# Designing a minibinder for a probable transcriptional regulator from Geofilum rubicundum

Target sequence: MIKTDNEQWPDHWIELFGHFHDTLFQHYDEALSGTKHIVLKMQSFWEYFSRLFSNPHKAHKIIKKARSISAYHEAVRTILAGERV

Starting minibinder: SVLQEPFEEYRQLSESSLAFLIYVVRENLRAIREGGEEEIRRISDEEERRALEREREQDIRFLRRLLRLVEIAYRRKRRRRRRRRRRRRRRRQ

This is the structural model for those sequences.
Amino acid sequence: MIKTDNEQWPDHWIELFGHFHDTLFQHYDEALSGTKHIVLKMQSFWEYFSRLFSNPHKAHKIIKKARSISAYHEAVRTILAGERV
Amino acid sequence: SVLQEPFEEYRQLSESSLAFLIYVVRENLRAIREGGEEEIRRISDEEERRALEREREQDIRFLRRLLRLVEIAYRRKRRRRRRRRRRRRRRRQ
């Protein structure tokens, strides 16, 4: 079910997504020991997350540029802030 | 654990907010199943393929747990709405 087709989401859906994202991030930050890099793992989810946003290609592009944990969080913040407009 | 605190927040959310979260989790589950199959087909090394399959199964298991928690809260909200409609009906009689 895609947002643009026929569904209205709650007014605060961006904040709800943020909470879901943070839960997922924390889970993988705790679960990935050894060889996995959390930024790469989270970036793979953005193939699907980007579809929630008004410009999916832009959102995914911003995420793919991130090369550190701090850059990743900044990218997410940028995407969420841009959608709130 | 990481799921305990979000569960308490889910109980505070509206029915529509819970429906949105259910949608997001379900879409992620579908995508992992479809994307995982393609990625696995490209891997010839057996040990690497098995490691990726285990990772995919862990992702699915976690998301299913999260989905269950959100669905429980969602069903509770629907039961409360049905009780309110029954009370309105009795007042009009």
């Amino acid at each position: 079910m895609i947002k643009t087709d026929n569904e209205q989401w709650p007014d605060h859906w961006i904040e709800l997504f943020g909470h879901f994202h943070d839960t997922l991030f924390q889970h993988y930050d705790e679960a990935l020991s050894g060889t996995k890099h959390i930024v790469l793992k989270m970036q793979s989810f953005w193939e699907y997350f980007s579809r929630l946003f008004s410009n999916p290609h832009k959102a995914h592009k911003i995420i793919k540029k991130a090369r550190s944990i701090s850059a990743y969080h900044e990218a997410v913040r940028t995407i969420l802030a841009g959608e709130r407009v | 654990s990481v799921l305990q605190e979000p569960f308490e927040e889910y109980r505070q959310l509206s029915e529509s907010s819970l429906a949105f979260l259910i949608y997001v989790v379900r879409e992620n589950l579908r995508a992992i199943r479809e994307g995982g199959e393609e990625e696995i087909r490209r891997i010839s090394d057996e040990e690497e393929r098995r490691a990726l399959e285990r990772e995919r199964e862990q992702d699915i298991r976690f998301l299913r747990r999260l989905l269950r928690l959100v669905e429980i809260a969602y069903r509770r909200k629907r039961r409360r709405r049905r009780r309110r409609r029954r009370r309105r009906r009795r007042r009009r009689q």

Every structure and binding outcome described here is a computational prediction, not a measurement.

## Helix 2 and the surrounding contacts

The first design applies V2Q+N28Q to the starting binder, our initial reference. Val2 lies in a loop against target Gln26 and His27, and Asn28 in helix 2 rests on target Phe49. With these mutations, the binder is predicted to grip the target better, and it becomes the reference. Gln2 has no steady contact, while Gln28 lies against target Phe45. Glutamine's extra reach may suit this aromatic patch, but the two effects cannot be separated.

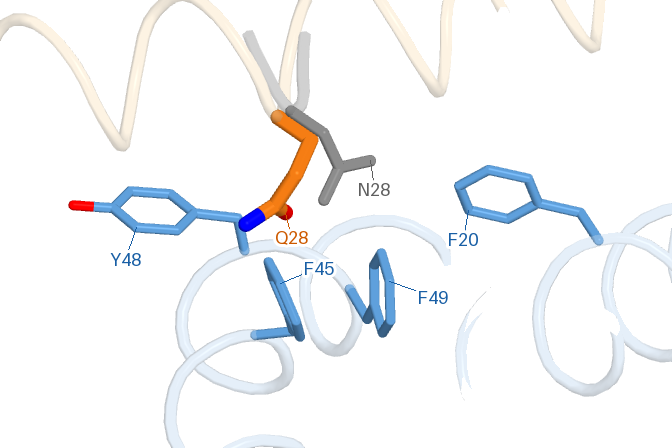
N28Q near target Phe20, Phe45, Tyr48 and Phe49, with the old side chain gray, the new one orange and target residues blue. Throughout, dashed lines are the polar contacts of just the one model drawn; the text counts only contacts that most of the models share.

V24T changes a helix 2 valine that sits against target Phe20 and Leu52. Binding drops sharply, per the model, and no reliable complex emerges. Threonine is close to valine in shape, so the likely cost is placing a hydroxyl between nonpolar side chains.

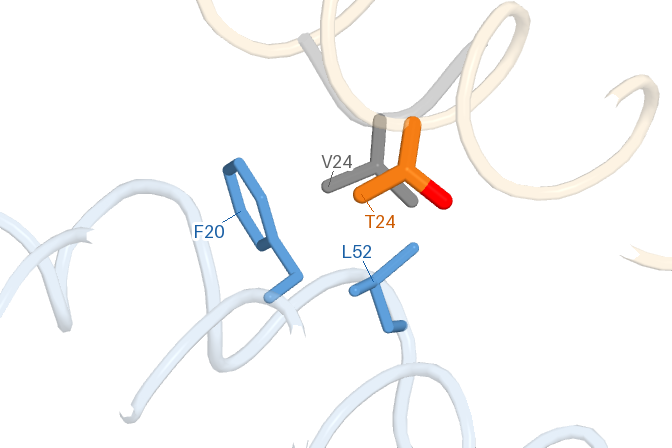
V24T beside target Phe20 and Leu52.

In E9A+L21M, the old Glu9 of helix 1 only grazes target His19, while Leu21 of helix 2 contacts target Leu16 and Phe20. The prediction places this design below the reference. Ala9 makes no steady contact, and Met21 keeps leucine's partners. Binder Tyr10 gains a hydrogen bond to target Thr23, but binder Ser17 loses its bond to target His12, and binder Val24 and Asp59 stop packing on target Leu52 and Tyr28, respectively. Either mutation might have shifted the fit.

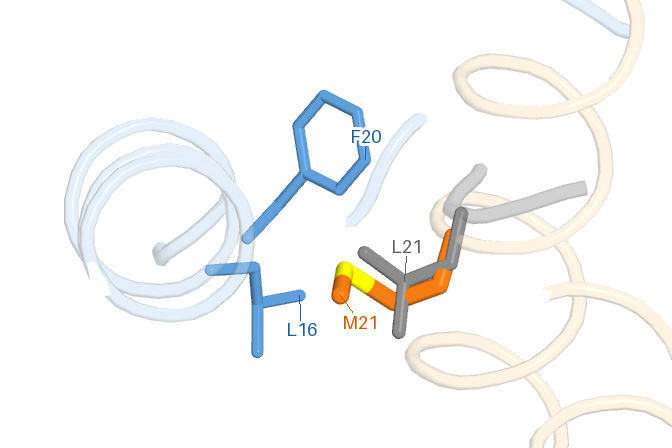
L21M beside target Leu16 and Phe20.

A31L+F62R alters binder Ala31, which faces target Tyr48 from helix 2, and Phe62, which covers target Leu24 and His27 from helix 3. The pair is expected to make the binder bind worse. Leu31 still meets Tyr48, while Arg62 touches target His27 and Tyr28 but leaves Leu24. Binder Leu13 also loses target Leu16. Arginine may be a poor cover for a leucine, although the added bulk at 31 could also matter.

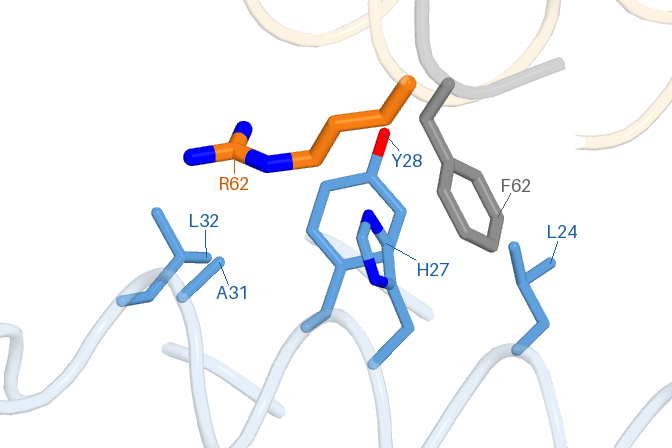
F62R near target Leu24, His27, Tyr28, Ala31 and Leu32.

S17Y+L21A changes neighboring turns of helix 2. Ser17 hydrogen-bonds to target His12 and touches Leu16, and Leu21 lies on target Leu16 and Phe20. With both mutations, the modelled grip is far worse, and the binder cannot be placed with confidence. Tyrosine may be too large for the serine's site, and alanine too short to fill the leucine's.

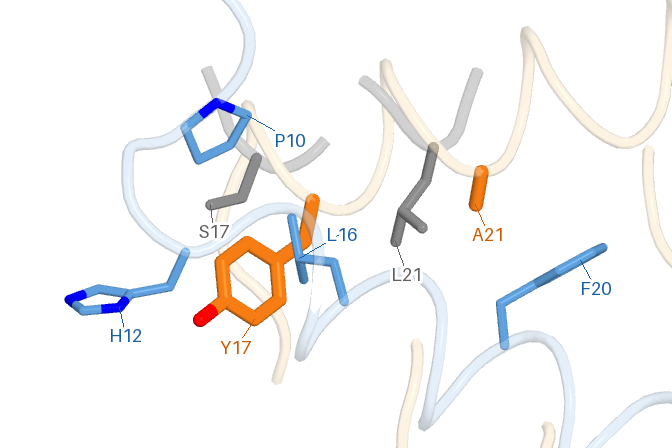
S17Y+L21A near target Pro10, His12, Leu16 and Phe20.

S16L+Y23G also falls in helix 2, where Ser16 brushes target Pro10 and Tyr23 leans on target Trp9. Predicted binding falls steeply, leaving no trustworthy pose. Glycine removes an aromatic contact and tends to destabilize helices, which could explain the result, but Leu16 may share the blame.

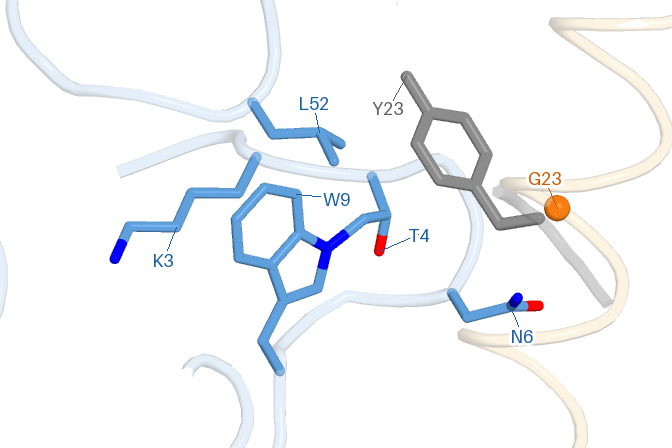
Y23G laid onto the earlier design's pose, near target Lys3, Thr4, Asn6, Trp9 and Leu52.

Q28L replaces the helix 2 glutamine that rests on target Phe45. The computation puts it above the reference, and it is carried forward. Leu28 reaches both target Phe45 and Phe49, and binder Glu55 gains a salt bridge to target Lys36. In this background, a nonpolar side chain may settle more easily against the two rings, though the new salt bridge could also contribute.

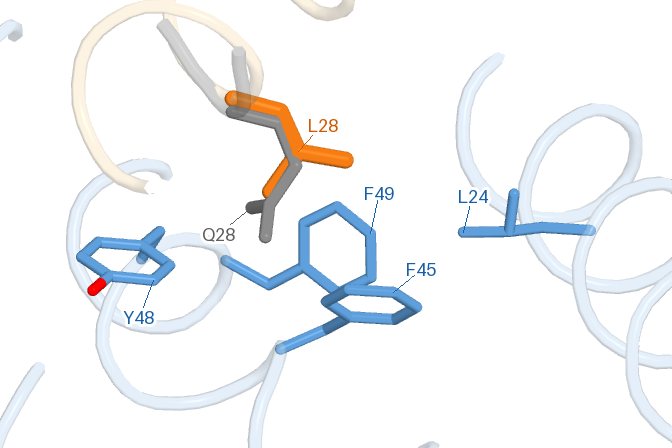
Q28L near target Leu24, Phe45, Tyr48 and Phe49.

## Helix 3 and the surface around target Trp9

S16F+D59P pairs helix 2's Ser16, lightly in contact with target Pro10, with helix 3's Asp59. The aspartate packs on and hydrogen-bonds to target Tyr28 and forms a salt bridge with target Lys41. These mutations are predicted to make the binder bind much worse, with no dependable docking. Proline can supply neither polar interaction and probably distorts the helix. Phenylalanine at 16 could also crowd the interface.

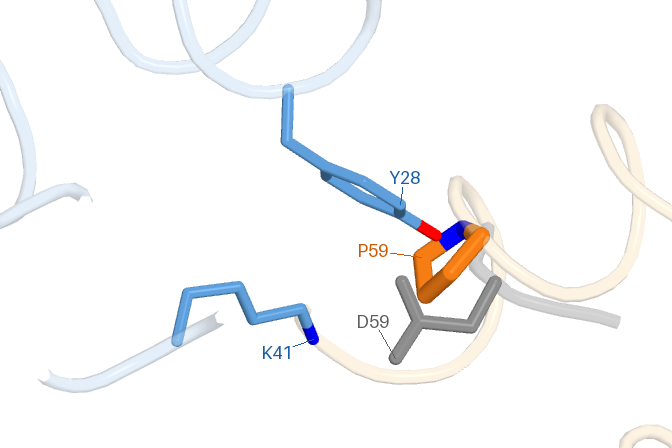
D59P laid onto the earlier design's pose, beside target Tyr28 and Lys41.

F20Y adds a hydroxyl to binder Phe20, a helix 2 residue nestled among target Trp9, Pro10, Trp13, Leu16 and Phe17. With this mutation, the computed grip is far worse. Tyr20 keeps those partners except Phe17, and binder Leu21 loses target Phe20. The likely problem is a hydroxyl at the ring's tip, entering a nonpolar pocket with nothing to bond to.

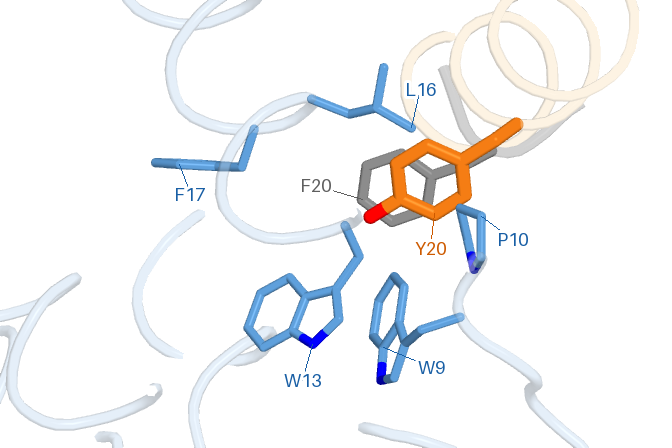
F20Y among target Trp9, Pro10, Trp13, Leu16 and Phe17.

F20V+V25T changes the same pocket-filling phenylalanine along with Val25, which contacts target Phe20 from helix 2. Binding drops heavily, according to the model. Val20 reaches only target Trp9 and Pro10, and Thr25 scarcely meets target Phe20. New contacts from binder Gln2 to target His27 and from binder Leu28 to target Phe20 do not compensate. An underfilled pocket and a more polar residue at 25 are both plausible causes.

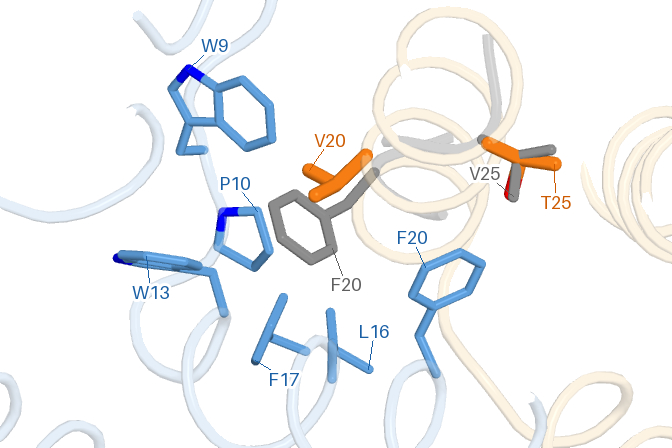
F20V+V25T near target Trp9, Pro10, Trp13, Leu16, Phe17 and Phe20.

Y23W enlarges the helix 2 ring that lies on target Trp9. The prediction ranks it below the reference. Trp23 retains Trp9 and adds target Leu52, while binder Phe62 loses target Tyr28. The larger ring may nudge the binder out of position, but the contacts give no clear explanation.

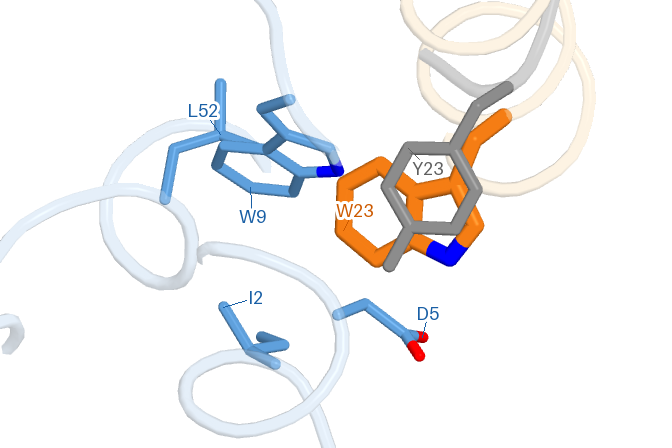
Y23W near target Ile2, Asp5, Trp9 and Leu52.

## The binder's N-terminal region

E15Q removes a charge from a helix 2 residue with no steady target contact. The binder is expected to bind about the same, and the reference is unchanged. Gln15 also stays clear of the target, which probably explains the tolerance. Binder Tyr10 picks up a contact with target Phe20 without evident benefit.

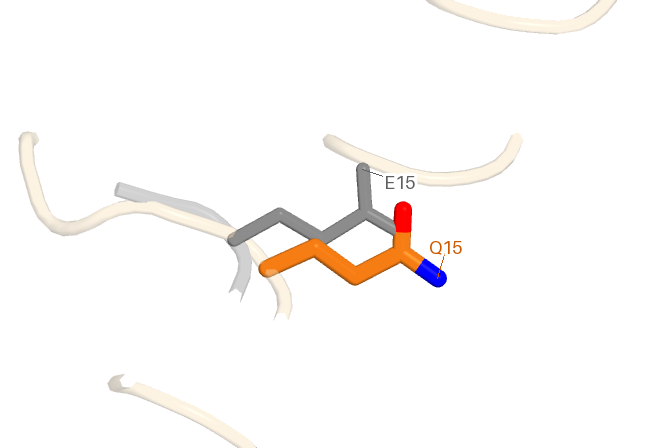
E15Q, with no target residue close enough to be drawn.

E9Y replaces helix 1's Glu9, which in the current reference hydrogen-bonds to target His19. With this mutation, the binder is predicted to grip better, and it becomes the new reference. Tyr9 packs against His19, and binder Leu28 gains target Phe20. Meanwhile, binder Leu21 loses target Phe20, binder Phe62 loses target Tyr28, and the bridge from binder Glu55 to target Lys36 disappears. A ring against the histidine may be worth more than a hydrogen bond that has to compete with water.

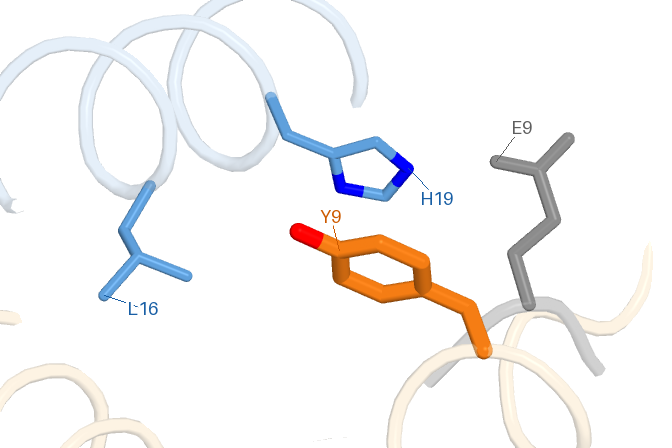
E9Y beside target Leu16 and His19.

Q2N+L3K changes two loop residues, neither in steady contact with the target. Binding holds steady, per the model, and the pair is not kept. Asn2 and Lys3 are just as detached, although binder Leu63 now touches target Phe20. This end of the chain seems to contribute little.

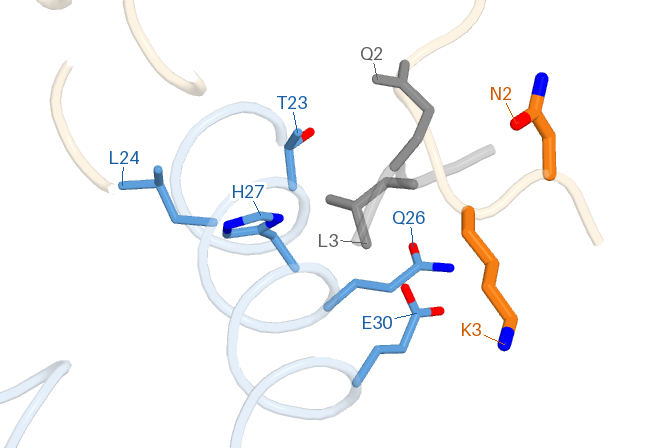
Q2N+L3K near target Thr23, Leu24, Gln26, His27 and Glu30.

## The aromatic sites facing helix 2

F20W returns to binder Phe20, now in contact with target Trp9, Pro10, Trp13 and Leu16. The computed result is level with the reference, which stays in place. Trp20 keeps all these partners and also reaches target Phe17. The pocket apparently has room for a larger ring, suggesting that tyrosine's trouble is its hydroxyl more than its size.

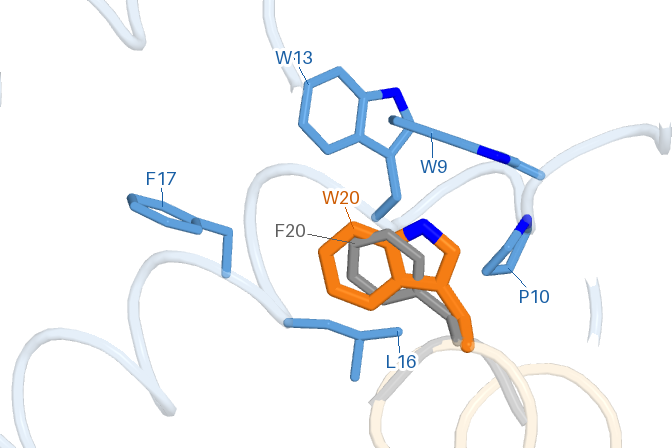
F20W among target Trp9, Pro10, Trp13, Leu16 and Phe17.

F20R+E27M replaces that phenylalanine together with Glu27, which lies against target Tyr48 from helix 2. The pair makes the binder bind far worse in the prediction. Arg20 hydrogen-bonds to the backbone of target Gln8 and keeps only Pro10 of the pocket residues. Met27 touches target Leu52 instead of Tyr48, and, among other shifts, binder Leu28 loses target Phe45. The charged arginine probably leaves the pocket unfilled, though its effect is not isolated from that of Met27.

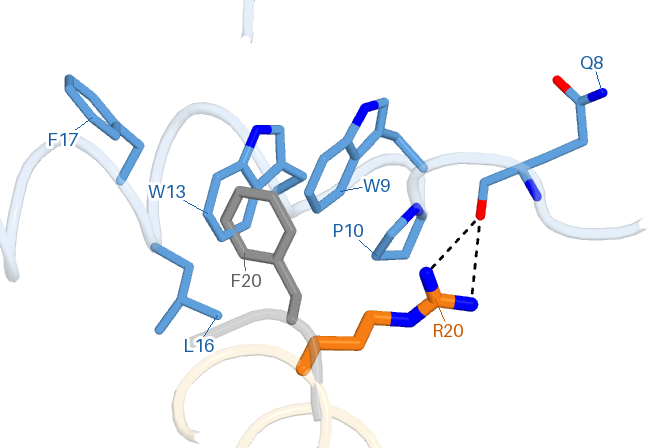
F20R near target Gln8, Trp9, Pro10, Trp13, Leu16 and Phe17.

L28Q restores glutamine in helix 2, where Leu28 now contacts target Phe20, Phe45, Tyr48 and Phe49. With this mutation, the modelled grip is about the same, and the reference keeps leucine. Gln28 touches both Phe45 and Phe49, binder Ile32 loses Phe45, and binder Leu63 gains target Phe20. Leucine's earlier advantage thus appears to depend on the background, perhaps because glutamine here reaches both rings too.

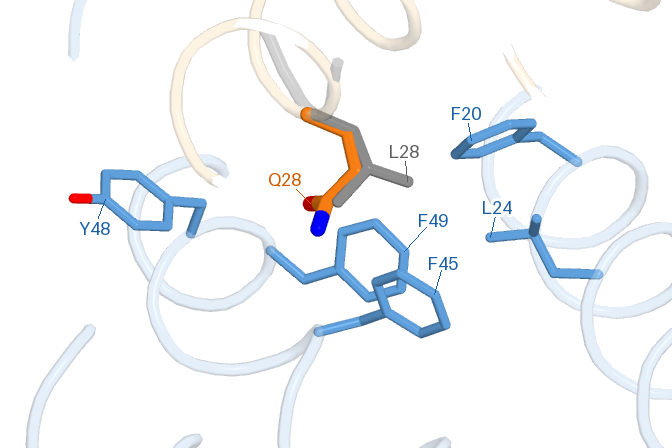
L28Q near target Phe20, Leu24, Phe45, Tyr48 and Phe49.

## What the target favors

The best design carries V2Q+E9Y+N28L. It is predicted to bind far better than the starting binder, and its interface is modelled with confidence.

Final sequence: SQLQEPFEYYRQLSESSLAFLIYVVRELLRAIREGGEEEIRRISDEEERRALEREREQDIRFLRRLLRLVEIAYRRKRRRRRRRRRRRRRRRQ

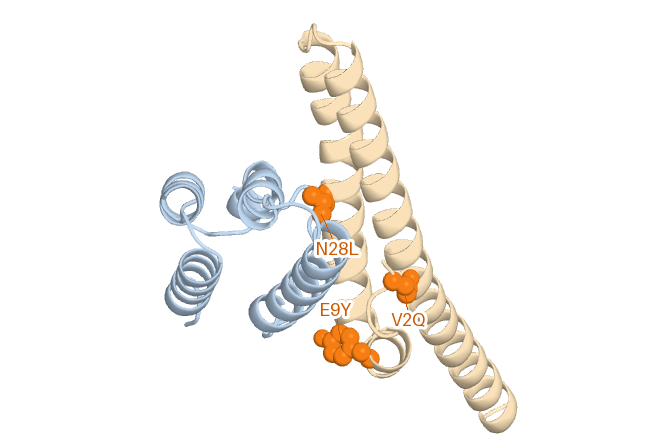
The final complex, with the target pale blue, the binder pale orange and side chains that differ from the start shown as orange spheres.

The predictions favor a largely nonpolar face on binder helix 2. Position 20 needs a large hydrophobic ring, phenylalanine or tryptophan, in the pocket formed by target Trp9, Pro10, Trp13 and Leu16. Position 24 favors nonpolar valine against target Phe20 and Leu52. Position 28 takes leucine, or in some backgrounds glutamine, against target Phe45 and Phe49. Tyrosine is preferred to tryptophan at 23, beside target Trp9, and to glutamate at 9, beside target His19.

The best design also retains binder Leu21 and Val25 as nonpolar contacts, Ser17 bonded to target His12, Asp59 paired with target Tyr28 and Lys41, and Phe62 over target Leu24 and His27. These are changed only in paired mutations, so their individual importance is less certain. Binder positions 2, 3 and 15 tolerate the substitutions tried.

The clearest thing to avoid, by these predictions, is an added hydroxyl at binder position 20 or 24. Paired mutations also argue against a small or charged residue at 20, and against glycine or proline within the contacting helices.